User: This nanobody covers a helix and nearby loops on the glutamine amidotransferase YafJ from Acidipropionibacterium, possibly one domain of it.

Target: MCRLFGFMTDRPRAVAAAAGEDLRTFHDLGRIHRDGWGIAAWQGDEPTVVRDPGPVMQSTRFWPMVDALVTDQAMFHLRLASEGLAVTTENCHPFRAGNVCFAHNGQFDKSPAIVAEASATSSYRPRGTTDSELYFALILGHHERGADWPEAIMAAARTIIDLVPQGRVWALDCLLGTPEALYAFSLAFPEQVPDKPEGYFDLHFLSTEDEGGRSLRISSQGPESPEWTLLTQRTVLRIERSTLTLSTTPWQRPRRARSRLEFASQRSYP

Starting nanobody: QVQLQESGGGLVQAGGSLRLSCAASGNIFSNIAMGWYRQAPGKEREFVAAIEGSGNTNYADSVKGRFTISRDNAKNTVYLQMNSLKPEDTAVYYCASIGNRYWGQGTQVTVSS

Backbone model:
């Protein structure tokens, strides 16, 4: 169980300036989520990725780095390691493939079926041992076969739900960053998660504009004010880089050989 | 705007117990991660314990096993149960939101030997 944070601005800014006080709140959640931290920040098409298995609250490099990094798009992760998973750099988020970065909040069992599926369908080879890295591998595999990013995320989520035993998928919340856009996806099964409050796996976003420019922030931490918008479950939000144009793609159950007349009906994945 | 008010401090003998309370006002308390901090005379303010909305907790090493943080979201209150108190636990104890946006006024805890 982890914390996600991300932002996009309409012009490059120092990370600390772009994220403001929300970055301090996120950082200090590292008092609880202490099994690693990571940042991906884009300069042009290429991300700078930093991952550290140590507690962020004890880091001497976090604040100097976020004060010095200049970007219009970043994503952040604080790790609280699942039982049995190693606290190592390789298991820290964000995970990276080329110019694409991924961070996950949630948990699902690594069944032999899901491990085999990721290995068979993706050219990406996990460096660590997390369920999250297999999720990323599945997304990349679907994208390699022609899905756009929203379709790839939803198809990977469907694959996990189909191949992981019932009751063993808690949440598939993620951020995925590309040179063109930041994507956010929220999918949780709160009835399967012991003793978590309602909304623990929610994602919220905040769009602002001031004299410094336009910005959008995404957070898994509950909002401190009513201006934050809840991301609808089973929906991929896309934030276009530079323009901050928002678009959404709702969850659609993948259709095998369905007719054109059936496109008018939608079924939610249970 | 969240406002925080501590209570339950006082004088106690070494080995004794106290329970601190922090009443929070305002919206969204159940979603806000909360903590206890302390500052002894002549020392820097230091972290004591944290609790997030999910109930996940963490403690400073110096208090682990002796102190327990808890929250009652229905009462908008965070607690710190302090057991096996030592003279080095003497400090002003502060309730705060994680990220330090909101702070209480502090409550004095004095542990006599």
């Amino acid at each position: 169980m982890c914390r996600l944070f991300g932002f996009m601005t309409d012009r490059p800014r120092a990370v600390a300036a772009a994220a403001g006080e929300d970055l301090r709140t996120f950082h200090d959640l590292g008092r609880i989520h202490r099994d690693g931290w990571g940042i991906a920040a884009w300069q042009g098409d290429e991300p700078t990725v930093v991952r550290d298995p140590g507690p962020v609250m004890q880091s001497t490099r976090f604040w100097p780095m976020v004060d010095a990094l200049v970007t219009d798009q970043a994503m952040f992760h604080l790790r609280l390691a699942s039982e049995g998973l190693a606290v190592t750099t390789e298991n820290c988020h964000p995970f990276r493939a080329g110019n694409v970065c991924f961070a996950h909040n949630g948990q699902f069992d690594k069944s032999p079926a899901i491990v085999a599926e990721a290995s068979a369908t993706s050219s990406y080879r996990p460096r660590g041992t997390t369920d999250s890295e297999l999720y990323f591998a599945l997304i990349l595999g679907h994208h390699e076969r022609g899905a756009d990013w929203p379709e790839a995320i939803m198809a990977a989520a469907r694959t996990i739900i189909d191949l992981v035993p019932q009751g063993r998928v808690w949440a598939l919340d993620c951020l995925l960053g590309t040179p063109e856009a930041l994507y956010a996806f929220s999918l949780a099964f709160p009835e399967q998660v012991p003793d978590k409050p309602e909304g623990y796996f929610d994602l919220h976003f905040l769009s602002t504009e001031d004299e410094g420019g336009r910005s959008l922030r995404i957070s898994s931490q509950g909002p401190e004010s009513p201006e934050w918008t809840l991301l609808t479950q089973r929906t991929v939000l896309r934030i276009e880089r530079s323009t901050l144009t928002l678009s959404t793609t709702p969850w659609q159950r993948p259709r095998r050989a369905r007719s054109r007349l059936e496109f008018a009906s939608q079924r939610s994945y249970p | 705007q969240v406002q925080l008010q501590e209570s339950g401090g006082g004088l106690v003998q070494a080995g004794g117990s106290l329970r601190l309370s922090c009443a929070a006002s305002g919206n969204i308390f159940s979603n806000i991660a909360m903590g206890w901090y302390r500052q002894a005379p002549g020392k820097e303010r230091e972290f004591v314990a944290a609790i997030e909305g999910s109930g996940n907790t963490n403690y400073a090493d110096s208090v682990k096993g002796r102190f327990t943080i808890s929250r009652d979201n229905a009462k908008n209150t965070v607690y710190l149960q302090m057991n096996s108190l030592k003279p080095e636990d003497t400090a002003v104890y502060y309730c705060a939101s994680i990220g330090n946006r909101y702070w209480g006024q502090g409550t004095q805890v004095t542990v006599s030997s």

How does it sit?

Advisor: CDR3 meets the helix around target Asp28, CDR2 reaches target Ile32 and Tyr200, and CDR1 lies by target Pro223 and Glu224. Numbering is sequential along each chain, not by an antibody scheme. All structures and binding outcomes here are computed predictions, not measurements.

User: What does A50E do? In CDR2, Ala50 rests against target Ile32.

Advisor: The mutant is far less likely to bind, by the model, and finds no reliable placement. A larger, charged side chain probably fits poorly against that hydrophobic residue.

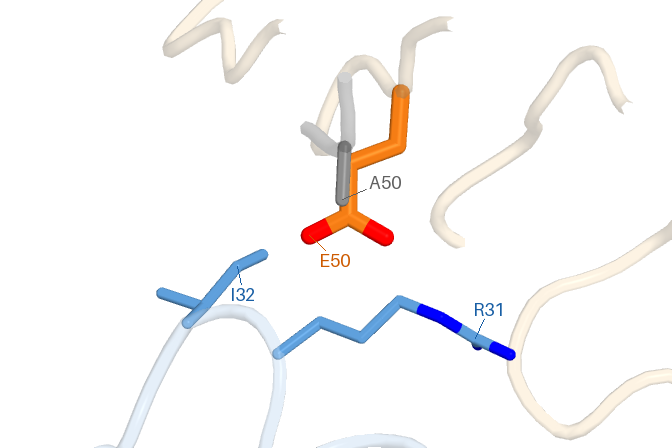
A50E near target Arg31 and Ile32, with the old side chain gray, the new one orange and target residues blue. The close-ups each come from a single predicted structure, whose polar contacts are dashed; the description keeps to bonds found in a majority of the models.

User: And F29Y with N100R? Phe29 in CDR1 has no steady contact, and Asn100 in CDR3 grazes target Asp28.

Advisor: Predicted affinity is higher, making this the best design so far. Tyr29 leans on target Pro223, and Arg100 forms a salt bridge with target Asp28, despite the positive Arg24 and Arg31 nearby. Either replacement could be responsible.

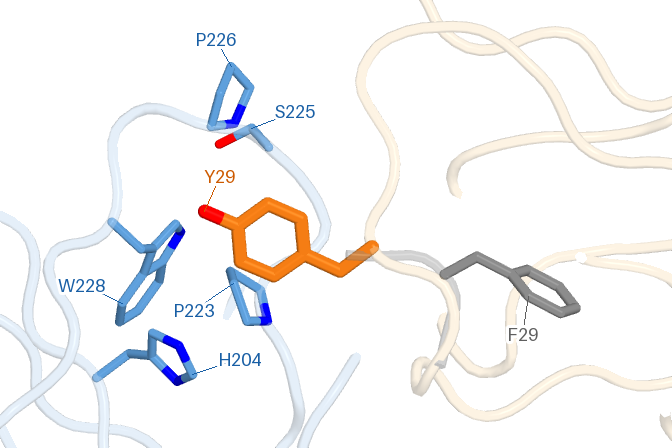
F29Y near target Pro223 and Pro226, with the old binder overlaid on the new pose.

User: What about E52N with I98L? Glu52 hydrogen-bonds to target His33 and Tyr200 and touches Ile32; Ile98 lies against target Asp28 and Leu29.

Advisor: Binding becomes far less likely, by the model, with no dependable pose. Shorter, neutral asparagine may miss glutamate's partners, but leucine could also contribute.

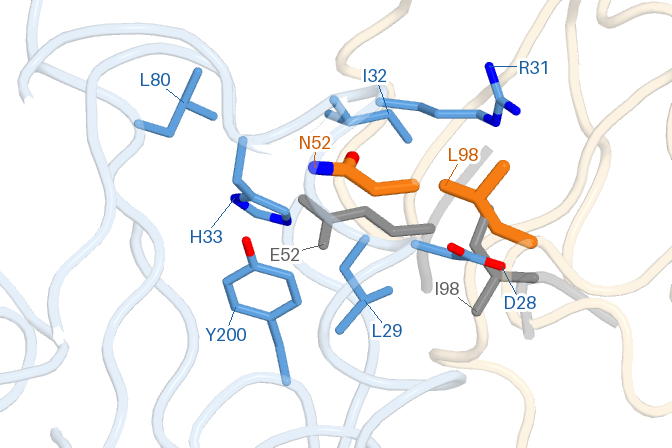
E52N and I98L near target Asp28, Leu29, His33 and Tyr200.

User: How does N31F fare? Asn31 in CDR1 only brushes target Glu198 and Gln221.

Advisor: It is predicted to bind more weakly. The ring meets target Gly199, Tyr200, Gly222 and Pro223, but framework Tyr37 loses its hydrogen bond to target Arg31. The added bulk may shift the binder.

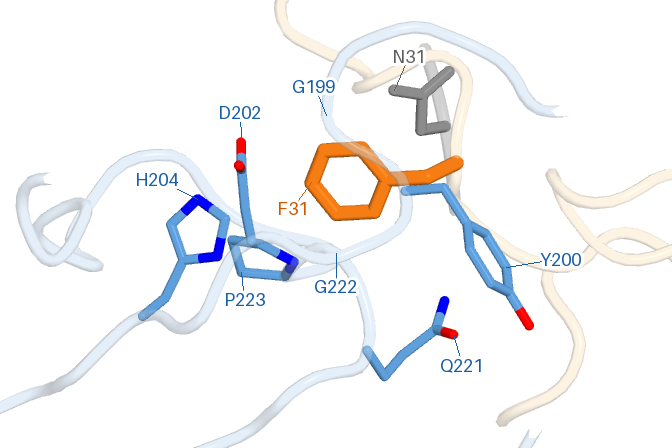
N31F near target Gly199, Tyr200, Gly222 and Pro223.

User: And S54G with G99W? Ser54 touches target Lys196 and Tyr200, while Gly99 skims the target helix and Glu224.

Advisor: Predicted affinity is about the same, and neither is kept. Gly54's backbone hydrogen-bonds to target Lys196. Trp99 lies against target Thr25, Asp28, Leu29 and Gln221 and hydrogen-bonds to Glu224. Losses may offset this: binder Tyr37, Glu52 and Arg101 lose bonds to target Arg31, His33 and Asp22, respectively.

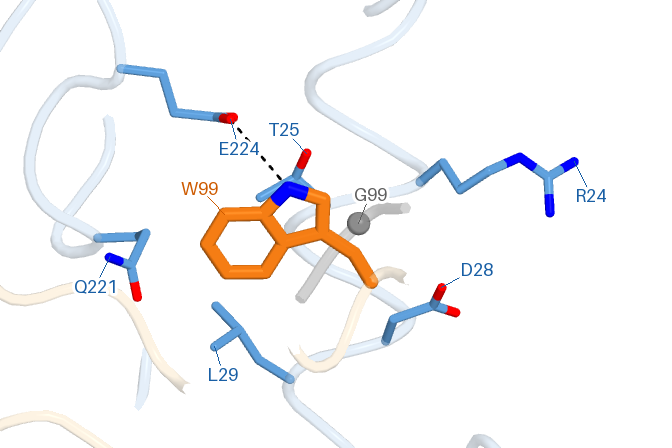
G99W near target Thr25, Asp28, Leu29 and Glu224.

User: What of G99V with Y102N? Gly99 makes those light contacts, and Tyr102 rests on target Glu224, hydrogen-bonding to its backbone.

Advisor: The model makes binding far less likely and cannot place the mutant with confidence. Since tryptophan was accommodated at 99, size alone is an unlikely cause. Valine's branching or the lost ring at 102 may matter.

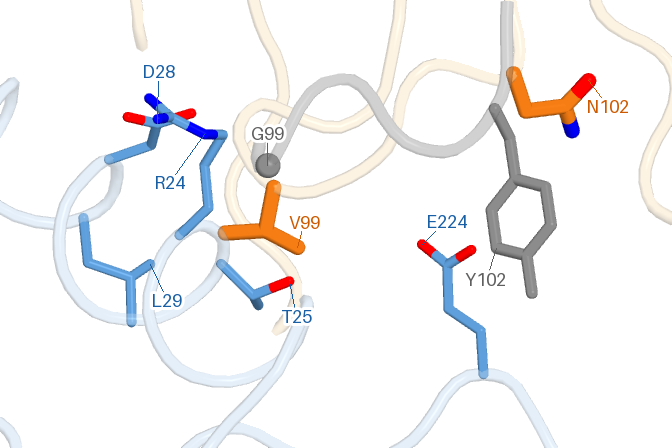
G99V and Y102N near target Thr25, Asp28 and Glu224.

User: Does I32L matter? The binder's Ile32 sits against target Glu224.

Advisor: Predicted binding is essentially unchanged, so isoleucine stays. Leucine keeps that contact, as might be expected of a similar side chain. Binder Asn31 gains a backbone hydrogen bond to target Gln221, while binder Asn58 stops resting on target Arg34.

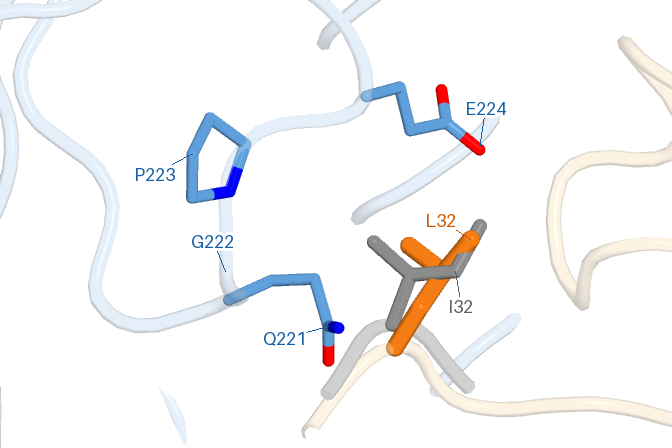
I32L near target Gln221 and Glu224.

User: And N56L? Asn56 in CDR2 touches target Leu80.

Advisor: This mutant is predicted to bind more tightly and becomes the best design so far. Leu56 contacts both target Leu80 and Ile32, a hydrophobic patch that probably suits it better than a polar amide.

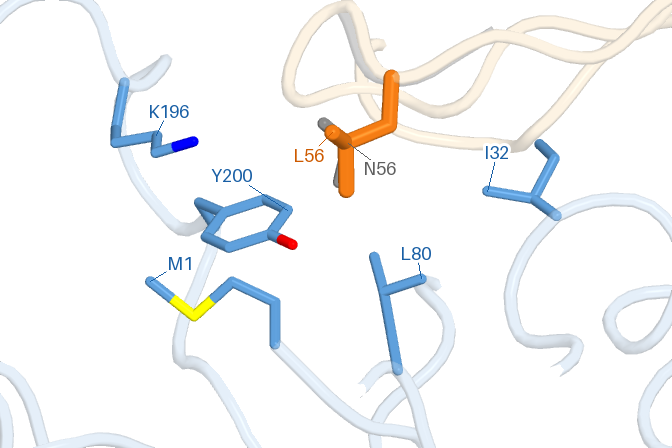
N56L near target Ile32 and Leu80.

User: What about N58K with Y102H? Asn58 hydrogen-bonds to target Arg34 and the backbone of Arg31; Tyr102 holds target Glu224.

Advisor: Predicted affinity is lower. Lys58 touches both arginines but loses the hydrogen bonds and brings positive charge close to Arg34. His102 still hydrogen-bonds to target Glu224, while binder Ala50 loses target Ile32. Repulsion is a plausible cause, though neither replacement is isolated.

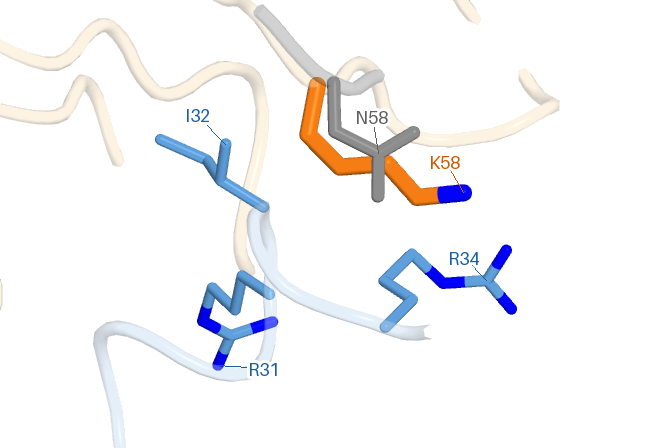
N58K near target Arg31 and Arg34.

User: What does I98L do alone? Ile98 contacts target Asp28 and Leu29.

Advisor: Weaker binding is predicted. Leucine keeps both contacts and adds target Arg31, but binder Asn27 and Asn58 lose contact with target Pro226 and Arg34, respectively. Isoleucine's shape may seat the binder better. The drop is smaller than with E52N included, suggesting that replacement also hurt.

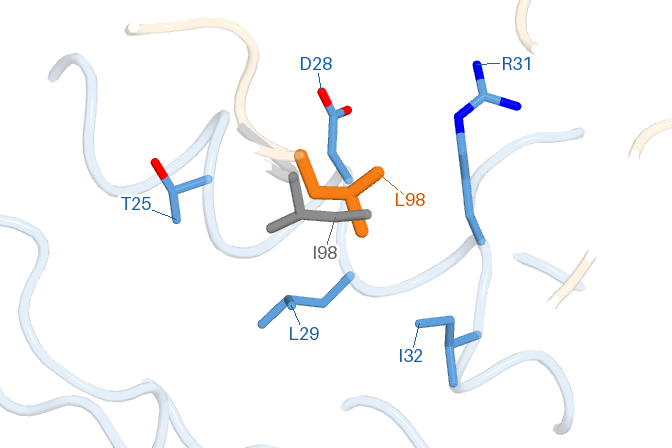
I98L near target Asp28, Leu29 and Arg31.

User: And I32L with Leu56 present? Binder Ile32 now only skims target Gln221 through Glu224.

Advisor: Predicted affinity again holds level, and isoleucine stays. Leucine rests on target Glu224 and binder Ser97 gains a hydrogen bond to it, while binder Asn58 again slips off target Arg34. The position appears to accept either shape.

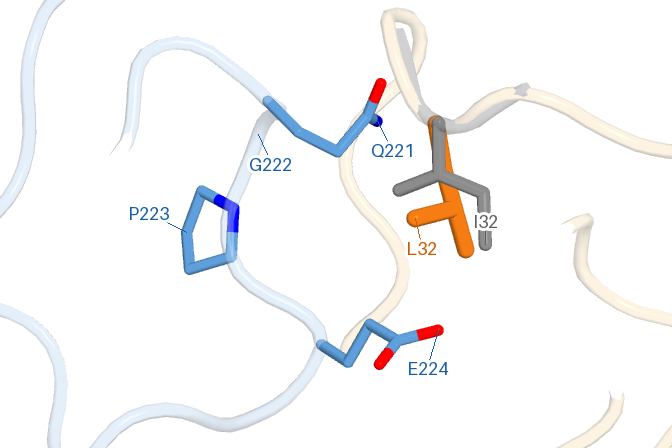
I32L near target Pro223 and Glu224.

User: How about E52N with N58F? Glu52 hydrogen-bonds to target His33 and Tyr200, and Asn58 to target Arg31 and Arg34.

Advisor: By the model, this pair is far less likely to bind, and its placement is uncertain. Changing both probably disrupts CDR2's hydrogen bonding, which a phenylalanine ring cannot supply.

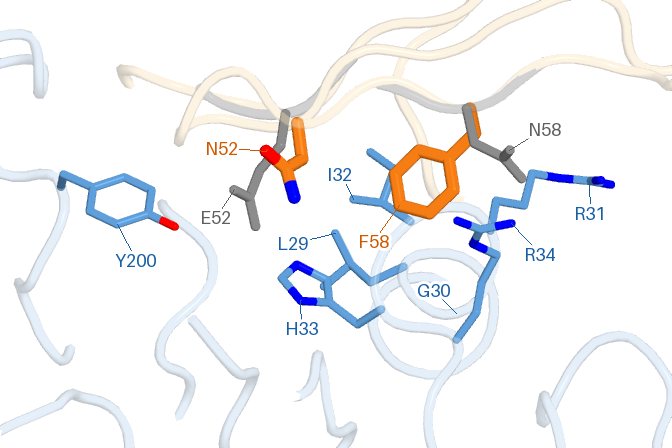
E52N and N58F near target Arg31, His33, Arg34 and Tyr200, overlaid on the earlier pose.

User: And Y29F with E52R? Tyr29 leans on target Pro223, and Glu52 has those same partners.

Advisor: Binding is far less likely, by the model, and no convincing pose emerges. The starting design bound in the model with Phe29, so suspicion falls on Arg52, which adds length and reverses the charge.

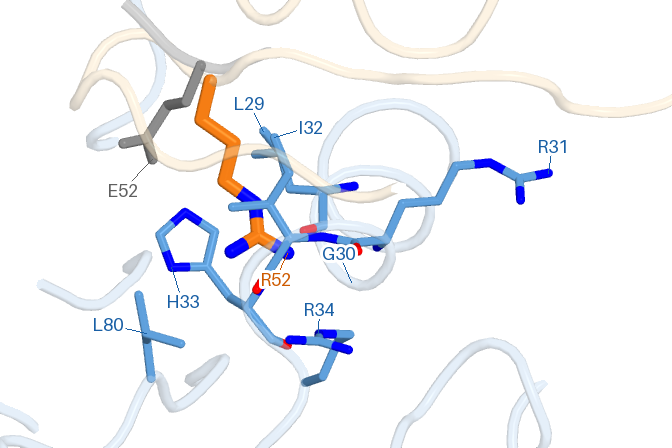
E52R near target Ile32, His33 and Arg34, overlaid on the earlier pose.

User: What happens with Y29R and S54G? Tyr29 touches target Pro223, and Ser54 target Lys196 and Tyr200.

Advisor: Tighter binding is predicted, giving a new best design so far. Arg29 stretches along target Pro223 to Pro226, hydrogen-bonds to His204 and pairs backbones with Glu224. Binder Asn27 gains a hydrogen bond to target Glu227, while binder Glu52 and Tyr102 lose theirs to target His33 and Glu224. Gly54 makes only glancing contacts, so arginine's reach seems the likelier cause, though it is not tested alone.

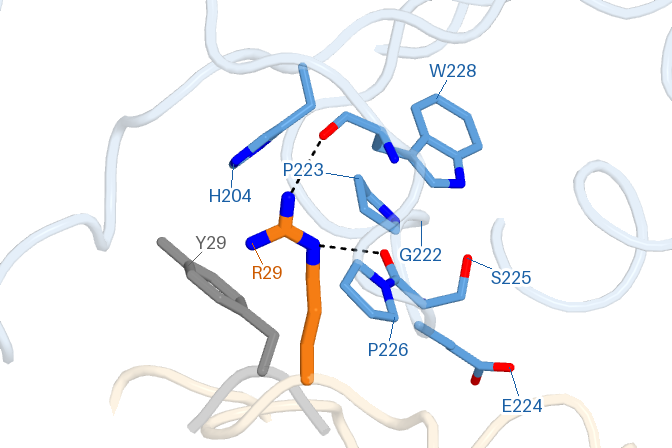
Y29R near target His204, Pro223, Glu224 and Pro226.

User: And I51W with R101K? Ile51 grazes target Ile32, and Arg101 forms salt bridges with target Glu21, Asp22 and Glu224.

Advisor: The mutant is far less likely to bind, by the model, with no trustworthy pose. Lysine keeps the charge but may not span three acids, and tryptophan could distort CDR2.

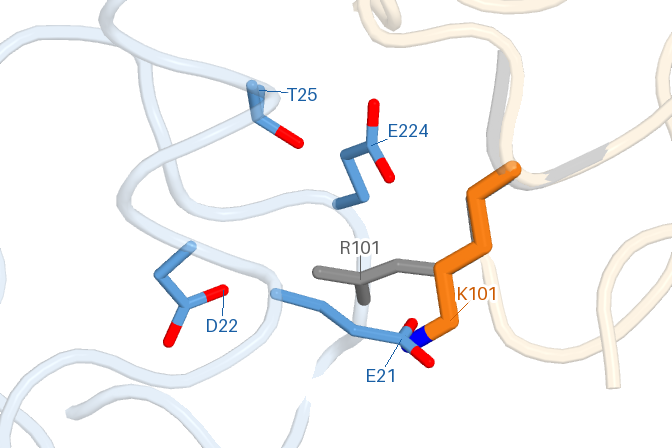
R101K near target Glu21, Asp22 and Glu224, overlaid on the earlier pose.

User: Which design is best overall?

Advisor: The one carrying F29R, S54G, N56L and N100R. It is predicted to bind far more tightly than the start, with a confidently modelled interface.

Final nanobody: QVQLQESGGGLVQAGGSLRLSCAASGNIRSNIAMGWYRQAPGKEREFVAAIEGGGLTNYADSVKGRFTISRDNAKNTVYLQMNSLKPEDTAVYYCASIGRRYWGQGTQVTVSS

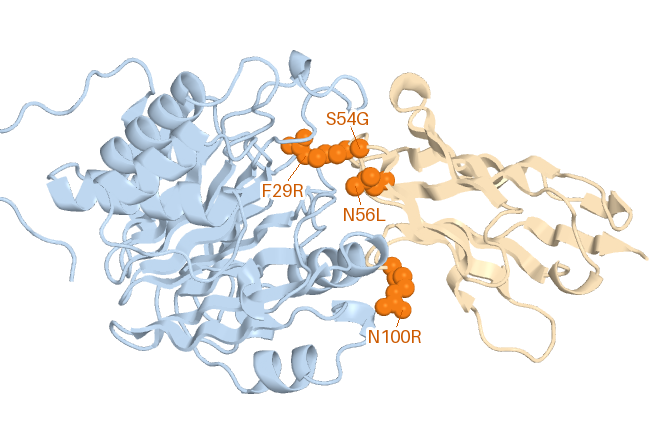
The final complex, target pale blue and binder pale orange, with changed side chains as orange spheres.

User: What does this target want from a binder?

Advisor: The predictions favor arginines at binder positions 100 and 101, facing target Asp28 and the Glu21, Asp22 and Glu224 cluster. They favor a long arginine at 29 along the target's Pro223 loop, and Tyr102 against target Glu224. Hydrophobic contact comes from small Ala50 and Leu56 against target Ile32, and Ile98 against target Leu29. Glu52 pairs with target Arg3 and Tyr200, while Asn58 and framework Tyr37 and Phe47 hold target Arg31. Several of these preferences rest on paired replacements.

Binder position 32 tolerates isoleucine or leucine. The predictions argue against glutamate at 50, phenylalanine at 31 and leucine at 98 and, less directly, against replacing Glu52 or Arg101, or putting positive charge at 58.